# Editing an antibody Fv against a pentatricopeptide repeat-containing protein

Target, a pentatricopeptide repeat-containing protein from fabids: MEGRLKNQKLDEAVEAMKQGFTTLQDCHWRPSDDTVMAFAEYFERQQKIEDANWYIRVIHNLGFASLPLYKSLIRMHHSARKSASHVLEMMEKDRIEMDDETSALVRAINV

Starting Fv, numbered sequentially along each chain (H: marks heavy, L: marks light, and target residues have no prefix): VH: DVQLQESGPSLVKPSQTLSLTCSVTGDVPTYSWWSWIRKFPGNRLEYMGYVKYDGSAFYNPSLKSRISITRDTSKNQYYLDLNSVTTEDTATYYCANINLQYWGQGTLVTVSA VL: DIVLTQSPATLSVTPGNSVSLSCRASQSVGFYLHWYQQKSHESPRLLIKAARMRMSGIPSRFSGSGSGTDFTLSINSVETEDFGMYFCQQSETDLLTFGGGTKLEIK

The two are predicted to dock like this:
């Protein structure tokens, strides 16, 4: 019961977020960094890698992506032992430099 | 943060090779790109290309037959070679990081007989 | 090549007034449009990245807007230190290109 109700509220929050991002494209406002990261942190805690990939792709396409956001997704792919090449492509497109921690995670995935 | 410094000759004769060095200090990322940009008289900026951490490079097609961008990661030095220069290559040359946020101070290179 | 056309070429303004600088791309660059200020004898200074993101240390009187092909840099209440050259630059492709610049000068 609790898990189903929480998932329904999250689904509603995700849909509201999609609507908000559509509206942001129409009005020059951006969400706070805290808001952007709150969803990313939720997906990481819940190990929802597919949702995280979708979400971060959306943020990337809107021009709001930052290193902490990409680090969250890289950590998830490292933990899941999955290729993060698509994350690296988004980071290169955005011209975001890795810090030392991120570089170490990327190297560990490729081994 | 990183600091960039261009060095090399300020005067080059036509038909010679212009060779510049970008020296990078500070917190240099492992996965990095380093770019060369030049500013002509009249305030026109031209992107020349980049070299990545792995030695792969991109060159502006208008320069492709004359340009080489290379690196020495052990020294954090990045090199521009421009062959067969003419007076039209007179410009201020800059190096910059991946997102062109950090720039060197620039070095004026005059191509003159 | 993606051509960036900046207008006007020169903009004369009295300090305290507001201005808008235009950059138009020959094809869509999404949000990959950046704004630079360059004063005499200085290196370019990144003001706005990704169309709208003001860089740290840039005064709040600077703002950017637009996407796709049409972009605007706005300077609200121009100050004397704002005079100089302004360039847009796109990073949609590996061949980065710059606009021809707008010179902001005192009226």
């Amino acid at each position: 019961m609790e898990g189903r109700l929480k998932n329904q509220k999250l689904d509603e929050a995700v849909e509201a977020m999609k609507q908000g991002f559509t509206t942001l494209q129409d009005c020059h406002w951006r969400p706070s960094d805290d808001t952007v990261m709150a969803f990313a942190e939720y997906f990481e805690r819940q190990q929802k890698i597919e949702d995280a990939n979708w979400y971060i792709r959306v943020i990337h396409n809107l021009g709001f992506a930052s290193l902490p956001l990409y680090k969250s997704l890289i950590r998830m792919h490292h933990s899941a032992r999955k290729s993060a090449s698509h994350v690296l492509e988004m980071m290169e497109k955005d011209r975001i430099e890795m810090d030392d921690e991120t570089s170490a995670l990327v190297r560990a995935i490729n081994v | 943060d990183v600091q960039l410094q261009e060095s090399g000759p300020s005067l080059v004769k036509p038909s010679q090779t212009l060779s510049l060095t970008c020296s990078v200090t500070g917190d240099v990322p492992t996965y990095s790109w380093w770019s060369w940009i030049r500013k002509f008289p009249g305030n026109r900026l031209e992107y020349m290309g980049y070299v990545k951490y792995d030695g792969s490079a991109f060159y502006n097609p208008s320069l492709k037959s004359r340009i080489s961008i290379t690196r020495d990661t052990s020294k954090n030095q990045y090199y521009l070679d421009l062959n067969s220069v003419t007076t039209e290559d007179t410009a201020t040359y800059y190096c910059a990081n991946i997102n062109l946020q950090y720039w060197g101070q620039g070095t004026l290179v005059t191509v003159s007989a | 090549d993606i051509v960036l056309t900046q207008s006007p070429a020169t903009l004369s303004v009295t300090p305290g007034n507001s201005v808008s600088l235009s950059c138009r791309a020959s094809q869509s660059v999404g949000f990959y449009l950046h704004w630079y200020q360059q004063k005499s004898h200085e290196s370019p200074r990144l003001l706005i990245k990704a169309a709208r993101m003001r860089m740290s240390g840039i005064p709040s009187r600077f703002s950017g807007s637009g996407s796709g092909t049409d972009f605007t840099l706005s300077i609200n209440s121009v100050e004397t230190e704002d005079f100089g050259m302004y360039f847009c630059q796109q990073s949609e492709t590996d061949l980065l290109t710059f606009g021809g610049g707008t010179k902001l000068e005192i009226k």

All structures and binding outcomes here are computed predictions, not measurements.

## Mutant 1

The edits are H: isoleucine 98 to tryptophan and L: arginine 52 to valine. H:Ile98, in CDR-H3, rests against target Arg95 and Glu97. L:Arg52, in CDR-L2, hydrogen-bonds to the Leu62 backbone and touches Phe64.

The mutant comes out behind in the prediction, so the starting Fv remains the working design. Tryptophan keeps both contacts and adds Glu92, but valine has no stable partner. Either the added bulk or the lost hydrogen bond could be responsible.

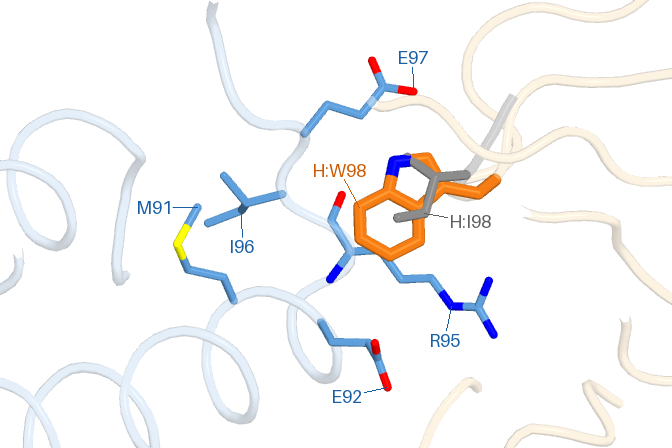
H: isoleucine 98 to tryptophan near Glu92, Arg95 and Glu97, with the old side chain gray, the new one orange and target residues blue. In every panel, a dashed line is a polar contact in that particular model; some don't hold up in repeat predictions, and the text doesn't count them.

## Mutant 2

Two CDR-L3 residues change, L: aspartate 94 to glutamate and L: leucine 96 to tryptophan. The aspartate grazes Arg95, and the leucine lies against it.

The pair is predicted to diminish binding sharply, leaving no reliable pose. Both replacements are larger and may crowd Arg95.

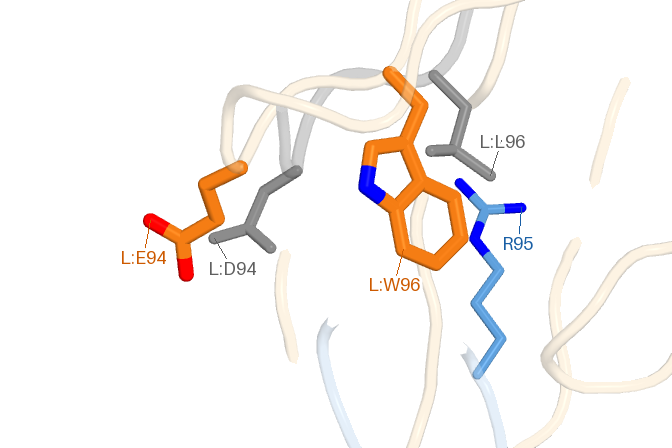
L: aspartate 94 to glutamate and L: leucine 96 to tryptophan beside Arg95.

## Mutant 3

This mutant combines L: tyrosine 32 to isoleucine, L: alanine 50 to tyrosine and L: methionine 53 to histidine. L:Tyr32, in CDR-L1, hydrogen-bonds to His60 and Asp94 and leans on Lys93. L:Ala50 skims Gly63, while L:Met53 skims Arg30, Gly63 and Phe64.

It falls far behind in the prediction, with no dependable placement. Isoleucine cannot make the tyrosine's hydrogen bonds, and a ring at L:50 may not fit.

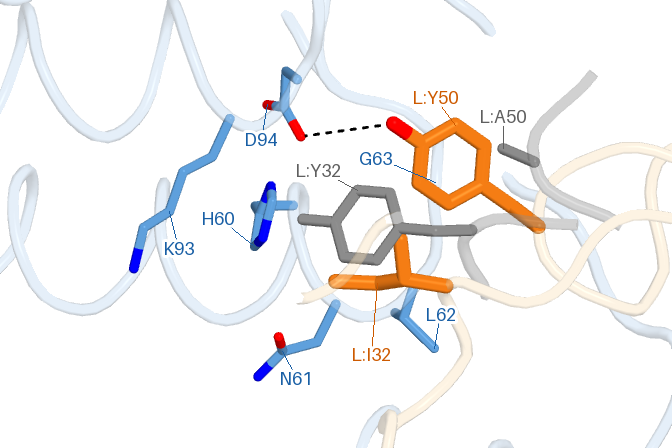
L: tyrosine 32 to isoleucine and L: alanine 50 to tyrosine near His60, Gly63 and Asp94.

## Mutant 4

The single edit is H: tyrosine 31 to arginine, in CDR-H1. The tyrosine lies against Met98 and Ser103.

Predicted binding is essentially unchanged, and the working design stays. Arginine keeps both contacts and hydrogen-bonds to Ser103. That gain may be offset by its nearness to the like-charged Arg107 and by L:Phe31 losing Leu62.

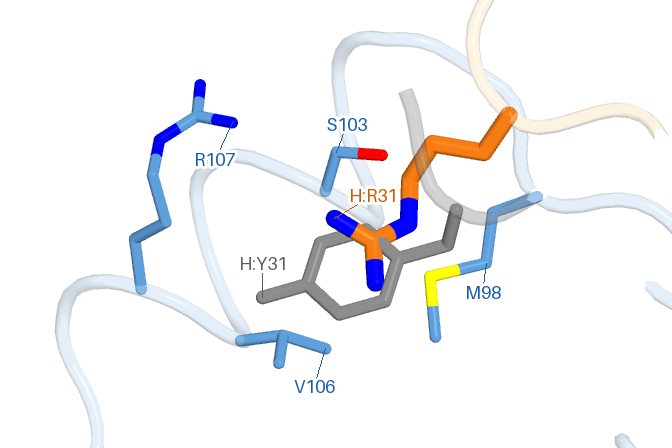
H: tyrosine 31 to arginine among Met98, Ser103 and Arg107.

## Mutant 5

The edits are H: tyrosine 31 to glutamate, L: alanine 50 to serine and L: aspartate 94 to glutamine. The tyrosine touches Met98 and Ser103, while the other two only brush Gly63 and Arg95, respectively.

The mutant comes out level in the prediction and is not kept. Glutamate gives up Met98 but hydrogen-bonds to Ser103 and forms a salt bridge with Arg107. Serine settles against Gly63, and L:Gln94 makes a backbone hydrogen bond to Arg95. H:31 seems to tolerate either charge.

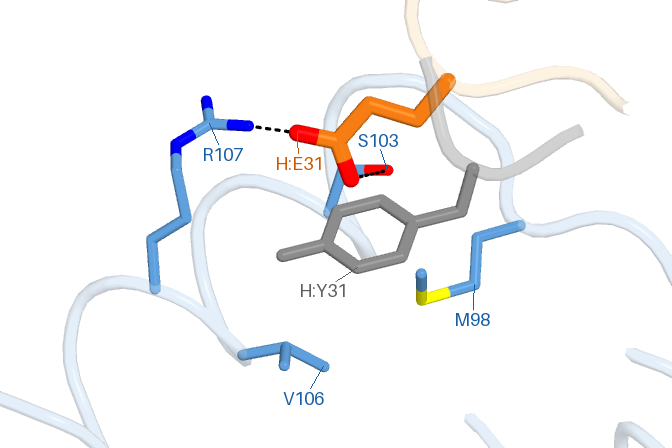
H: tyrosine 31 to glutamate near Ser103 and Arg107.

## Mutant 6

Here H: proline 29 to asparagine accompanies H: asparagine 99 to tryptophan. The proline sits against Glu97, and H:Asn99 just reaches Arg95.

A steep drop in binding is predicted, and no clear pose emerges. Removing proline may loosen CDR-H1, or tryptophan may be too large beside Arg95.

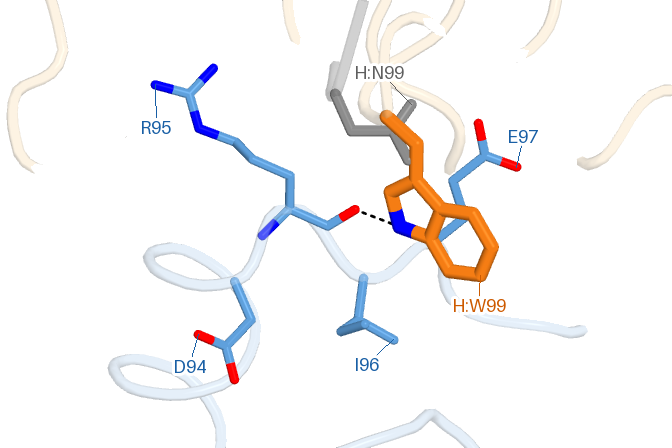
H: asparagine 99 to tryptophan near Arg95 and Glu97.

## Mutant 7

The edits are L: tyrosine 32 to phenylalanine and L: arginine 52 to lysine. The old residues supply hydrogen bonds, tyrosine to His60 and Asp94 and arginine to the Leu62 backbone.

Together they are predicted to diminish binding. Phenylalanine, lacking the hydroxyl, only touches His60, and lysine merely grazes His28. The lost hydrogen bonds are a likely cause, even though both substitutions are conservative.

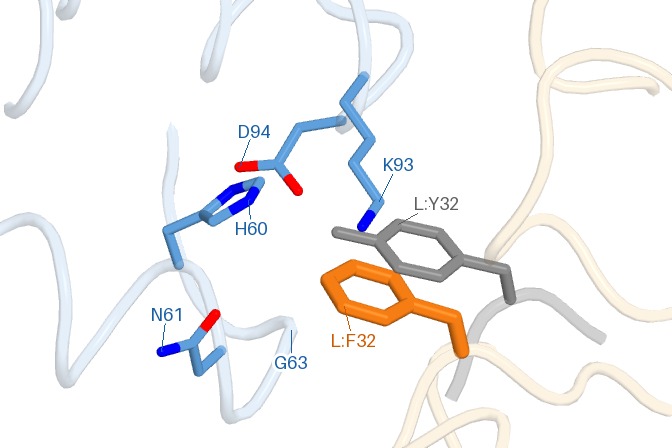
L: tyrosine 32 to phenylalanine between His60 and Asp94.

## Mutant 8

This mutant carries H: proline 29 to threonine, H: asparagine 97 to tyrosine and L: phenylalanine 31 to leucine. The proline contacts Glu97, the asparagine brushes it, and the phenylalanine rests on Leu62.

The prediction puts it behind. Leucine keeps Leu62, but neither new heavy-chain residue holds Glu97, and the pose shifts. Fresh contacts with Glu89, Glu92 and Val106 apparently fail to replace the salt bridge from H:Lys52 to Glu92 and the hydrogen bond from L:Tyr32 to Asp94.

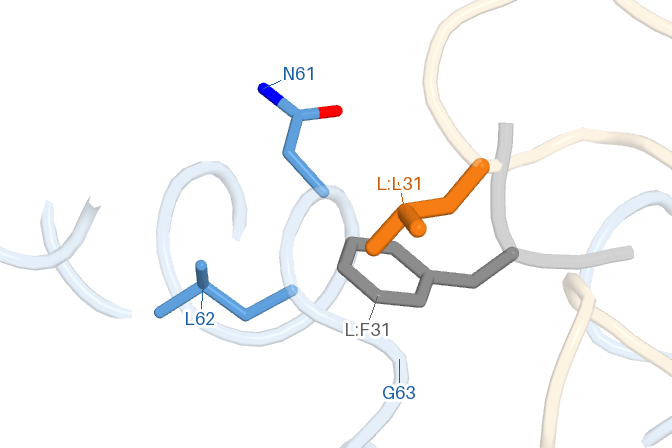
L: phenylalanine 31 to leucine beside Leu62.

## Mutant 9

Now H: asparagine 99 to tryptophan is paired with L: phenylalanine 31 to serine. The asparagine lies at the fringe of Arg95, and the phenylalanine covers Leu62.

Predicted binding diminishes greatly, with no trustworthy pose. Two such results cast suspicion on H:Trp99, although it is never tested alone and serine also removes a hydrophobic surface.

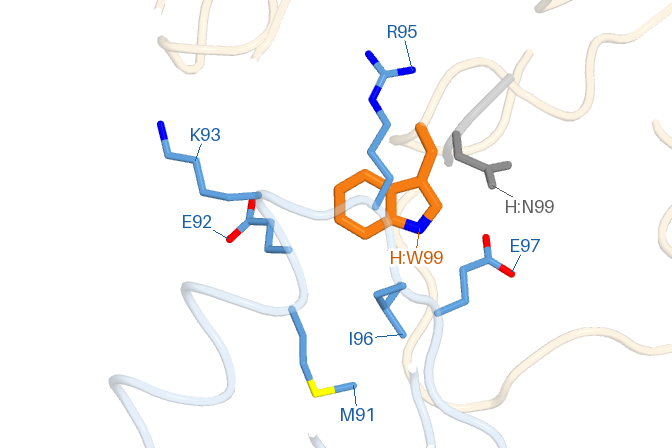
H: asparagine 99 to tryptophan near Glu92, Arg95 and Glu97.

## Mutant 10

The edits are L: tyrosine 32 to methionine and L: glutamate 92 to valine. The tyrosine links His60 and Asp94. L:Glu92, in CDR-L3, holds Lys93 by a salt bridge and a backbone hydrogen bond.

The mutant lands far behind in the prediction and cannot be placed with confidence. Two nonpolar side chains probably leave this charged patch without partners.

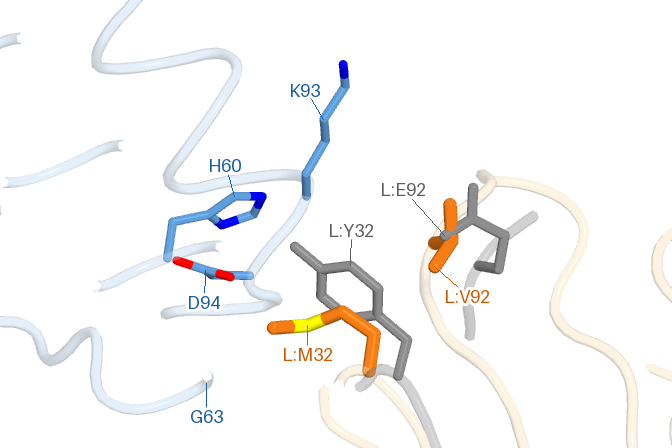
L: tyrosine 32 to methionine and L: glutamate 92 to valine near His60, Lys93 and Asp94.

## Mutant 11

The only edit is H: isoleucine 98 to arginine, at the residue lying against Arg95 and Glu97.

It is predicted to diminish binding severely, and the pose becomes uncertain. Although Glu97 offers an opposite charge, a long, positive side chain likely crowds or repels Arg95.

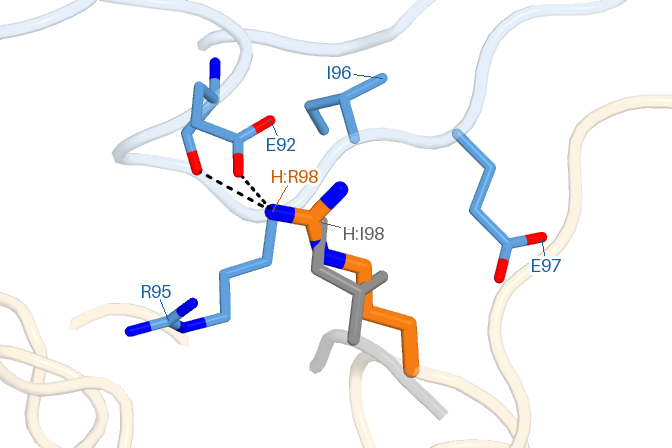
H: isoleucine 98 to arginine beside Arg95 and Glu97.

## Mutant 12

The only edit is L: tyrosine 32 to arginine. The tyrosine hydrogen-bonds to His60 and Asp94 and touches Lys93.

This is predicted to boost binding, and the mutant becomes the working design. Arginine forms a salt bridge with Asp94, hydrogen-bonds to the side chain and backbone of His60, and touches Gly63. These gains seem to outweigh the nearby positive charge of Lys93. The pose also shifts: L:Phe31 gains Arg30, Phe64 and a backbone hydrogen bond with Leu62, while L:Arg52 loses its bond to Leu62.

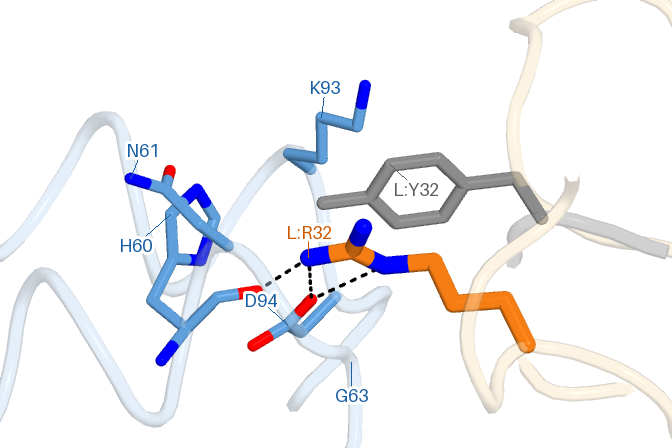
L: tyrosine 32 to arginine among His60, Lys93 and Asp94.

## Mutant 13

The edits are H: tyrosine 50 to phenylalanine, L: arginine 32 to asparagine and L: glutamate 92 to arginine. H:Tyr50, in CDR-H2, grazes Arg95. L:Arg32 and L:Glu92 form salt bridges with Asp94 and Lys93, respectively.

The mutant comes out far behind in the prediction, without a credible pose. Neither salt bridge can survive these edits, and a positive charge at L:92 would probably repel Lys93.

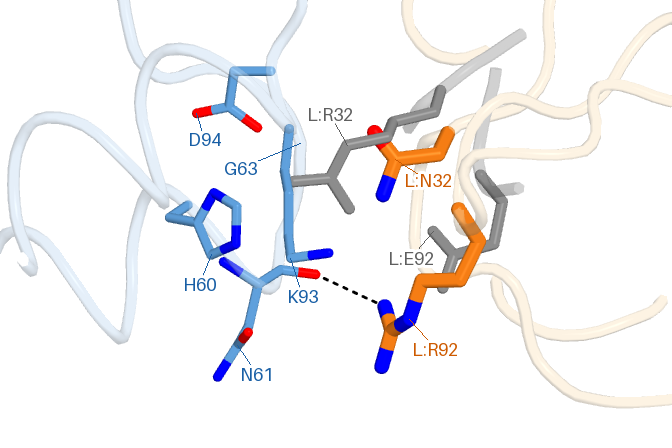
L: arginine 32 to asparagine and L: glutamate 92 to arginine near Lys93 and Asp94.

## Mutant 14

This mutant joins H: tyrosine 50 to aspartate with L: arginine 32 to tyrosine. H:Tyr50 brushes Arg95, and L:Arg32 spans His60 and Asp94.

The edits are predicted to diminish binding markedly. Aspartate makes no salt bridge with Arg95. The restored tyrosine hydrogen-bonds to Asp94 but misses His60, and L:Phe31 loses its recent gains. The light-chain losses may explain much of the drop.

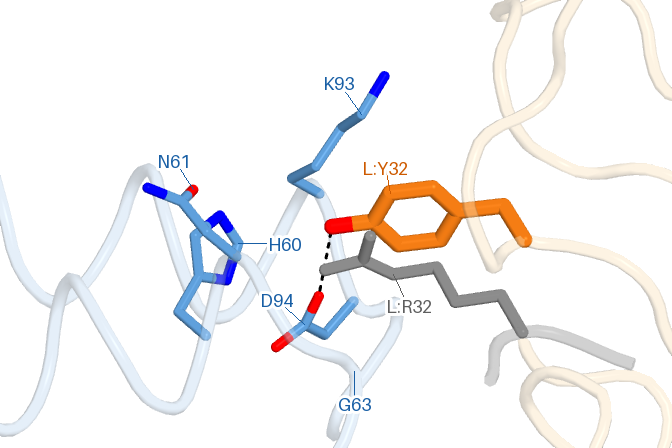
L: arginine 32 to tyrosine near His60 and Asp94.

## Mutant 15

The edits are L: arginine 52 to methionine, L: methionine 53 to glutamine and L: aspartate 94 to serine. L:Arg52 now hydrogen-bonds to the backbone of Arg30, close to its like charge. L:Met53 skims Arg30 and Asp33, and the L:Asp94 backbone bonds to Arg95.

The mutant comes out ahead in the prediction, and all three edits enter the working design. L:Met52 lies against Arg30 without repulsion, and L:Gln53 hydrogen-bonds to Asp33. Serine keeps the backbone bond to Arg95, which gains others from L:Ser91 and L:Thr93 but loses L:Leu96. Charge relief and the new bonds may both contribute.

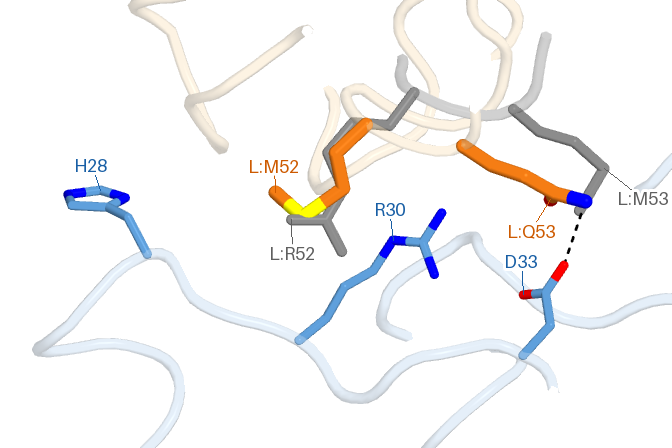
L: arginine 52 to methionine and L: methionine 53 to glutamine beside Arg30 and Asp33.

## Mutant 16

Here H: threonine 30 to alanine accompanies L: arginine 32 to leucine. The threonine hydrogen-bonds to Asp100, and the arginine engages Asp94, Gly63 and the His60 backbone.

Binding is predicted to diminish. Alanine only grazes Asp100, and leucine retains just Gly63. Each edit removes polar bonds to the target, so either may be at fault.

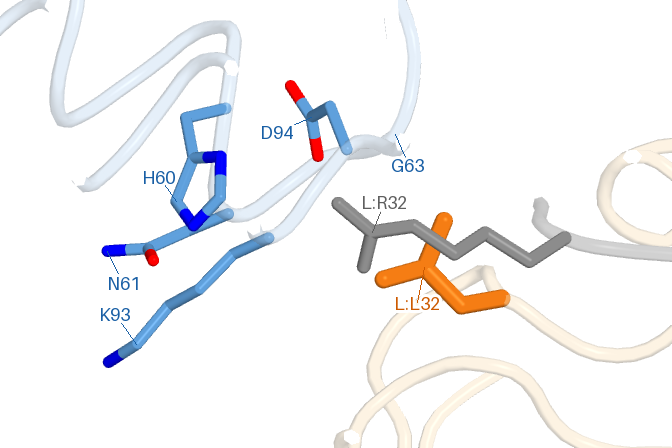
L: arginine 32 to leucine near His60, Gly63 and Asp94.

## Mutant 17

The edit L: arginine 32 to tyrosine now appears alone, replacing the residue that holds Asp94 and the His60 backbone.

The prediction places it far behind. Tyrosine hydrogen-bonds to His60 and Asp94 but cannot form a salt bridge. Elsewhere H:Lys52 loses Glu92, H:Trp33 loses Arg95 and L:Phe31 loses Arg30, suggesting that the arginine helps seat both chains.

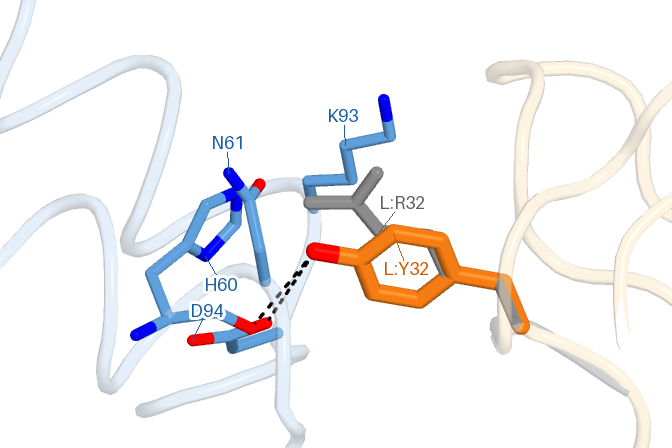
L: arginine 32 to tyrosine near His60 and Asp94, with the old binder laid onto the new pose.

## Mutant 18

The edits are H: serine 35 to glutamine and H: isoleucine 98 to alanine. The serine, in CDR-H1, has no lasting target contact, while the isoleucine touches Arg95 and Glu97.

The pair is predicted to boost binding and is kept. Glutamine hydrogen-bonds to Arg95, and alanine preserves both contacts. Arg95 gains H:Tyr50 and loses its bonds to L:Ser91 and L:Thr93. The smaller alanine may make room for glutamine, but neither edit is tested alone.

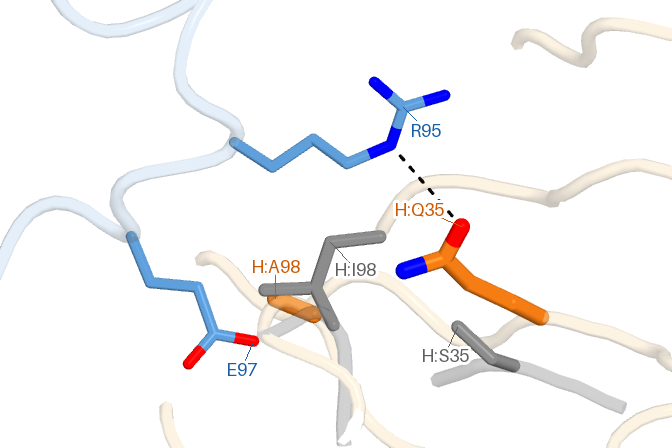
H: serine 35 to glutamine and H: isoleucine 98 to alanine near Arg95 and Glu97.

## What the target wants from a binder

Mutant 18 is the best design, far ahead of the start in the prediction and with a confidently modelled interface. It carries H:Gln35, H:Ala98, L:Arg32, L:Met52, L:Gln53 and L:Ser94.

Final sequence: VH: DVQLQESGPSLVKPSQTLSLTCSVTGDVPTYSWWQWIRKFPGNRLEYMGYVKYDGSAFYNPSLKSRISITRDTSKNQYYLDLNSVTTEDTATYYCANANLQYWGQGTLVTVSA VL: DIVLTQSPATLSVTPGNSVSLSCRASQSVGFRLHWYQQKSHESPRLLIKAAMQRMSGIPSRFSGSGSGTDFTLSINSVETEDFGMYFCQQSETSLLTFGGGTKLEIK

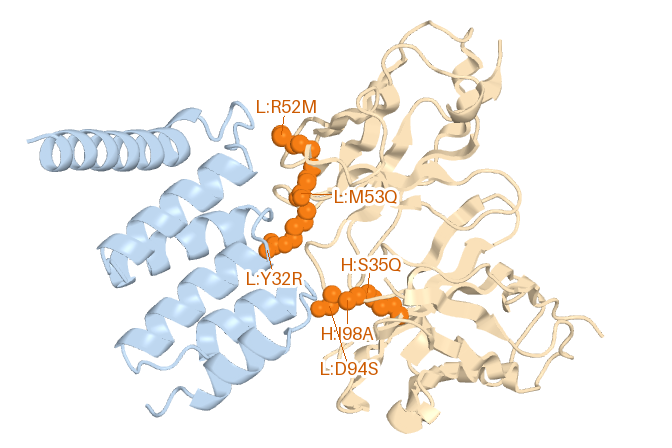
The final complex, with the target pale blue, the binder pale orange and side chains that differ from the start as orange spheres.

The predictions favor complementary charges along the target's helical Glu92, Lys93 and Asp94, met by H:Lys52, L:Glu92 and L:Arg32. Arginine at L:32, which also reaches His60, has the clearest support because it is tested alone in both directions.

At the loop residue Arg95, they favor a hydrogen-bonding glutamine at H:35 together with a small alanine at H:98, surrounded by H:Trp33, H:Tyr50 and L:Leu96. Nearby, H:Pro29 rests on Glu97. At the light-chain edge, the favored arrangement has aromatic L:Phe31 against Leu62 and Phe64, uncharged L:Met52 beside Arg30 and polar L:Gln53 facing Asp33. H:31 appears permissive.

The predictions argue against arginine at H:98 and, from combined edits only, against tryptophans around Arg95, nonpolar residues at L:32 and loss of the negative charge at L:92.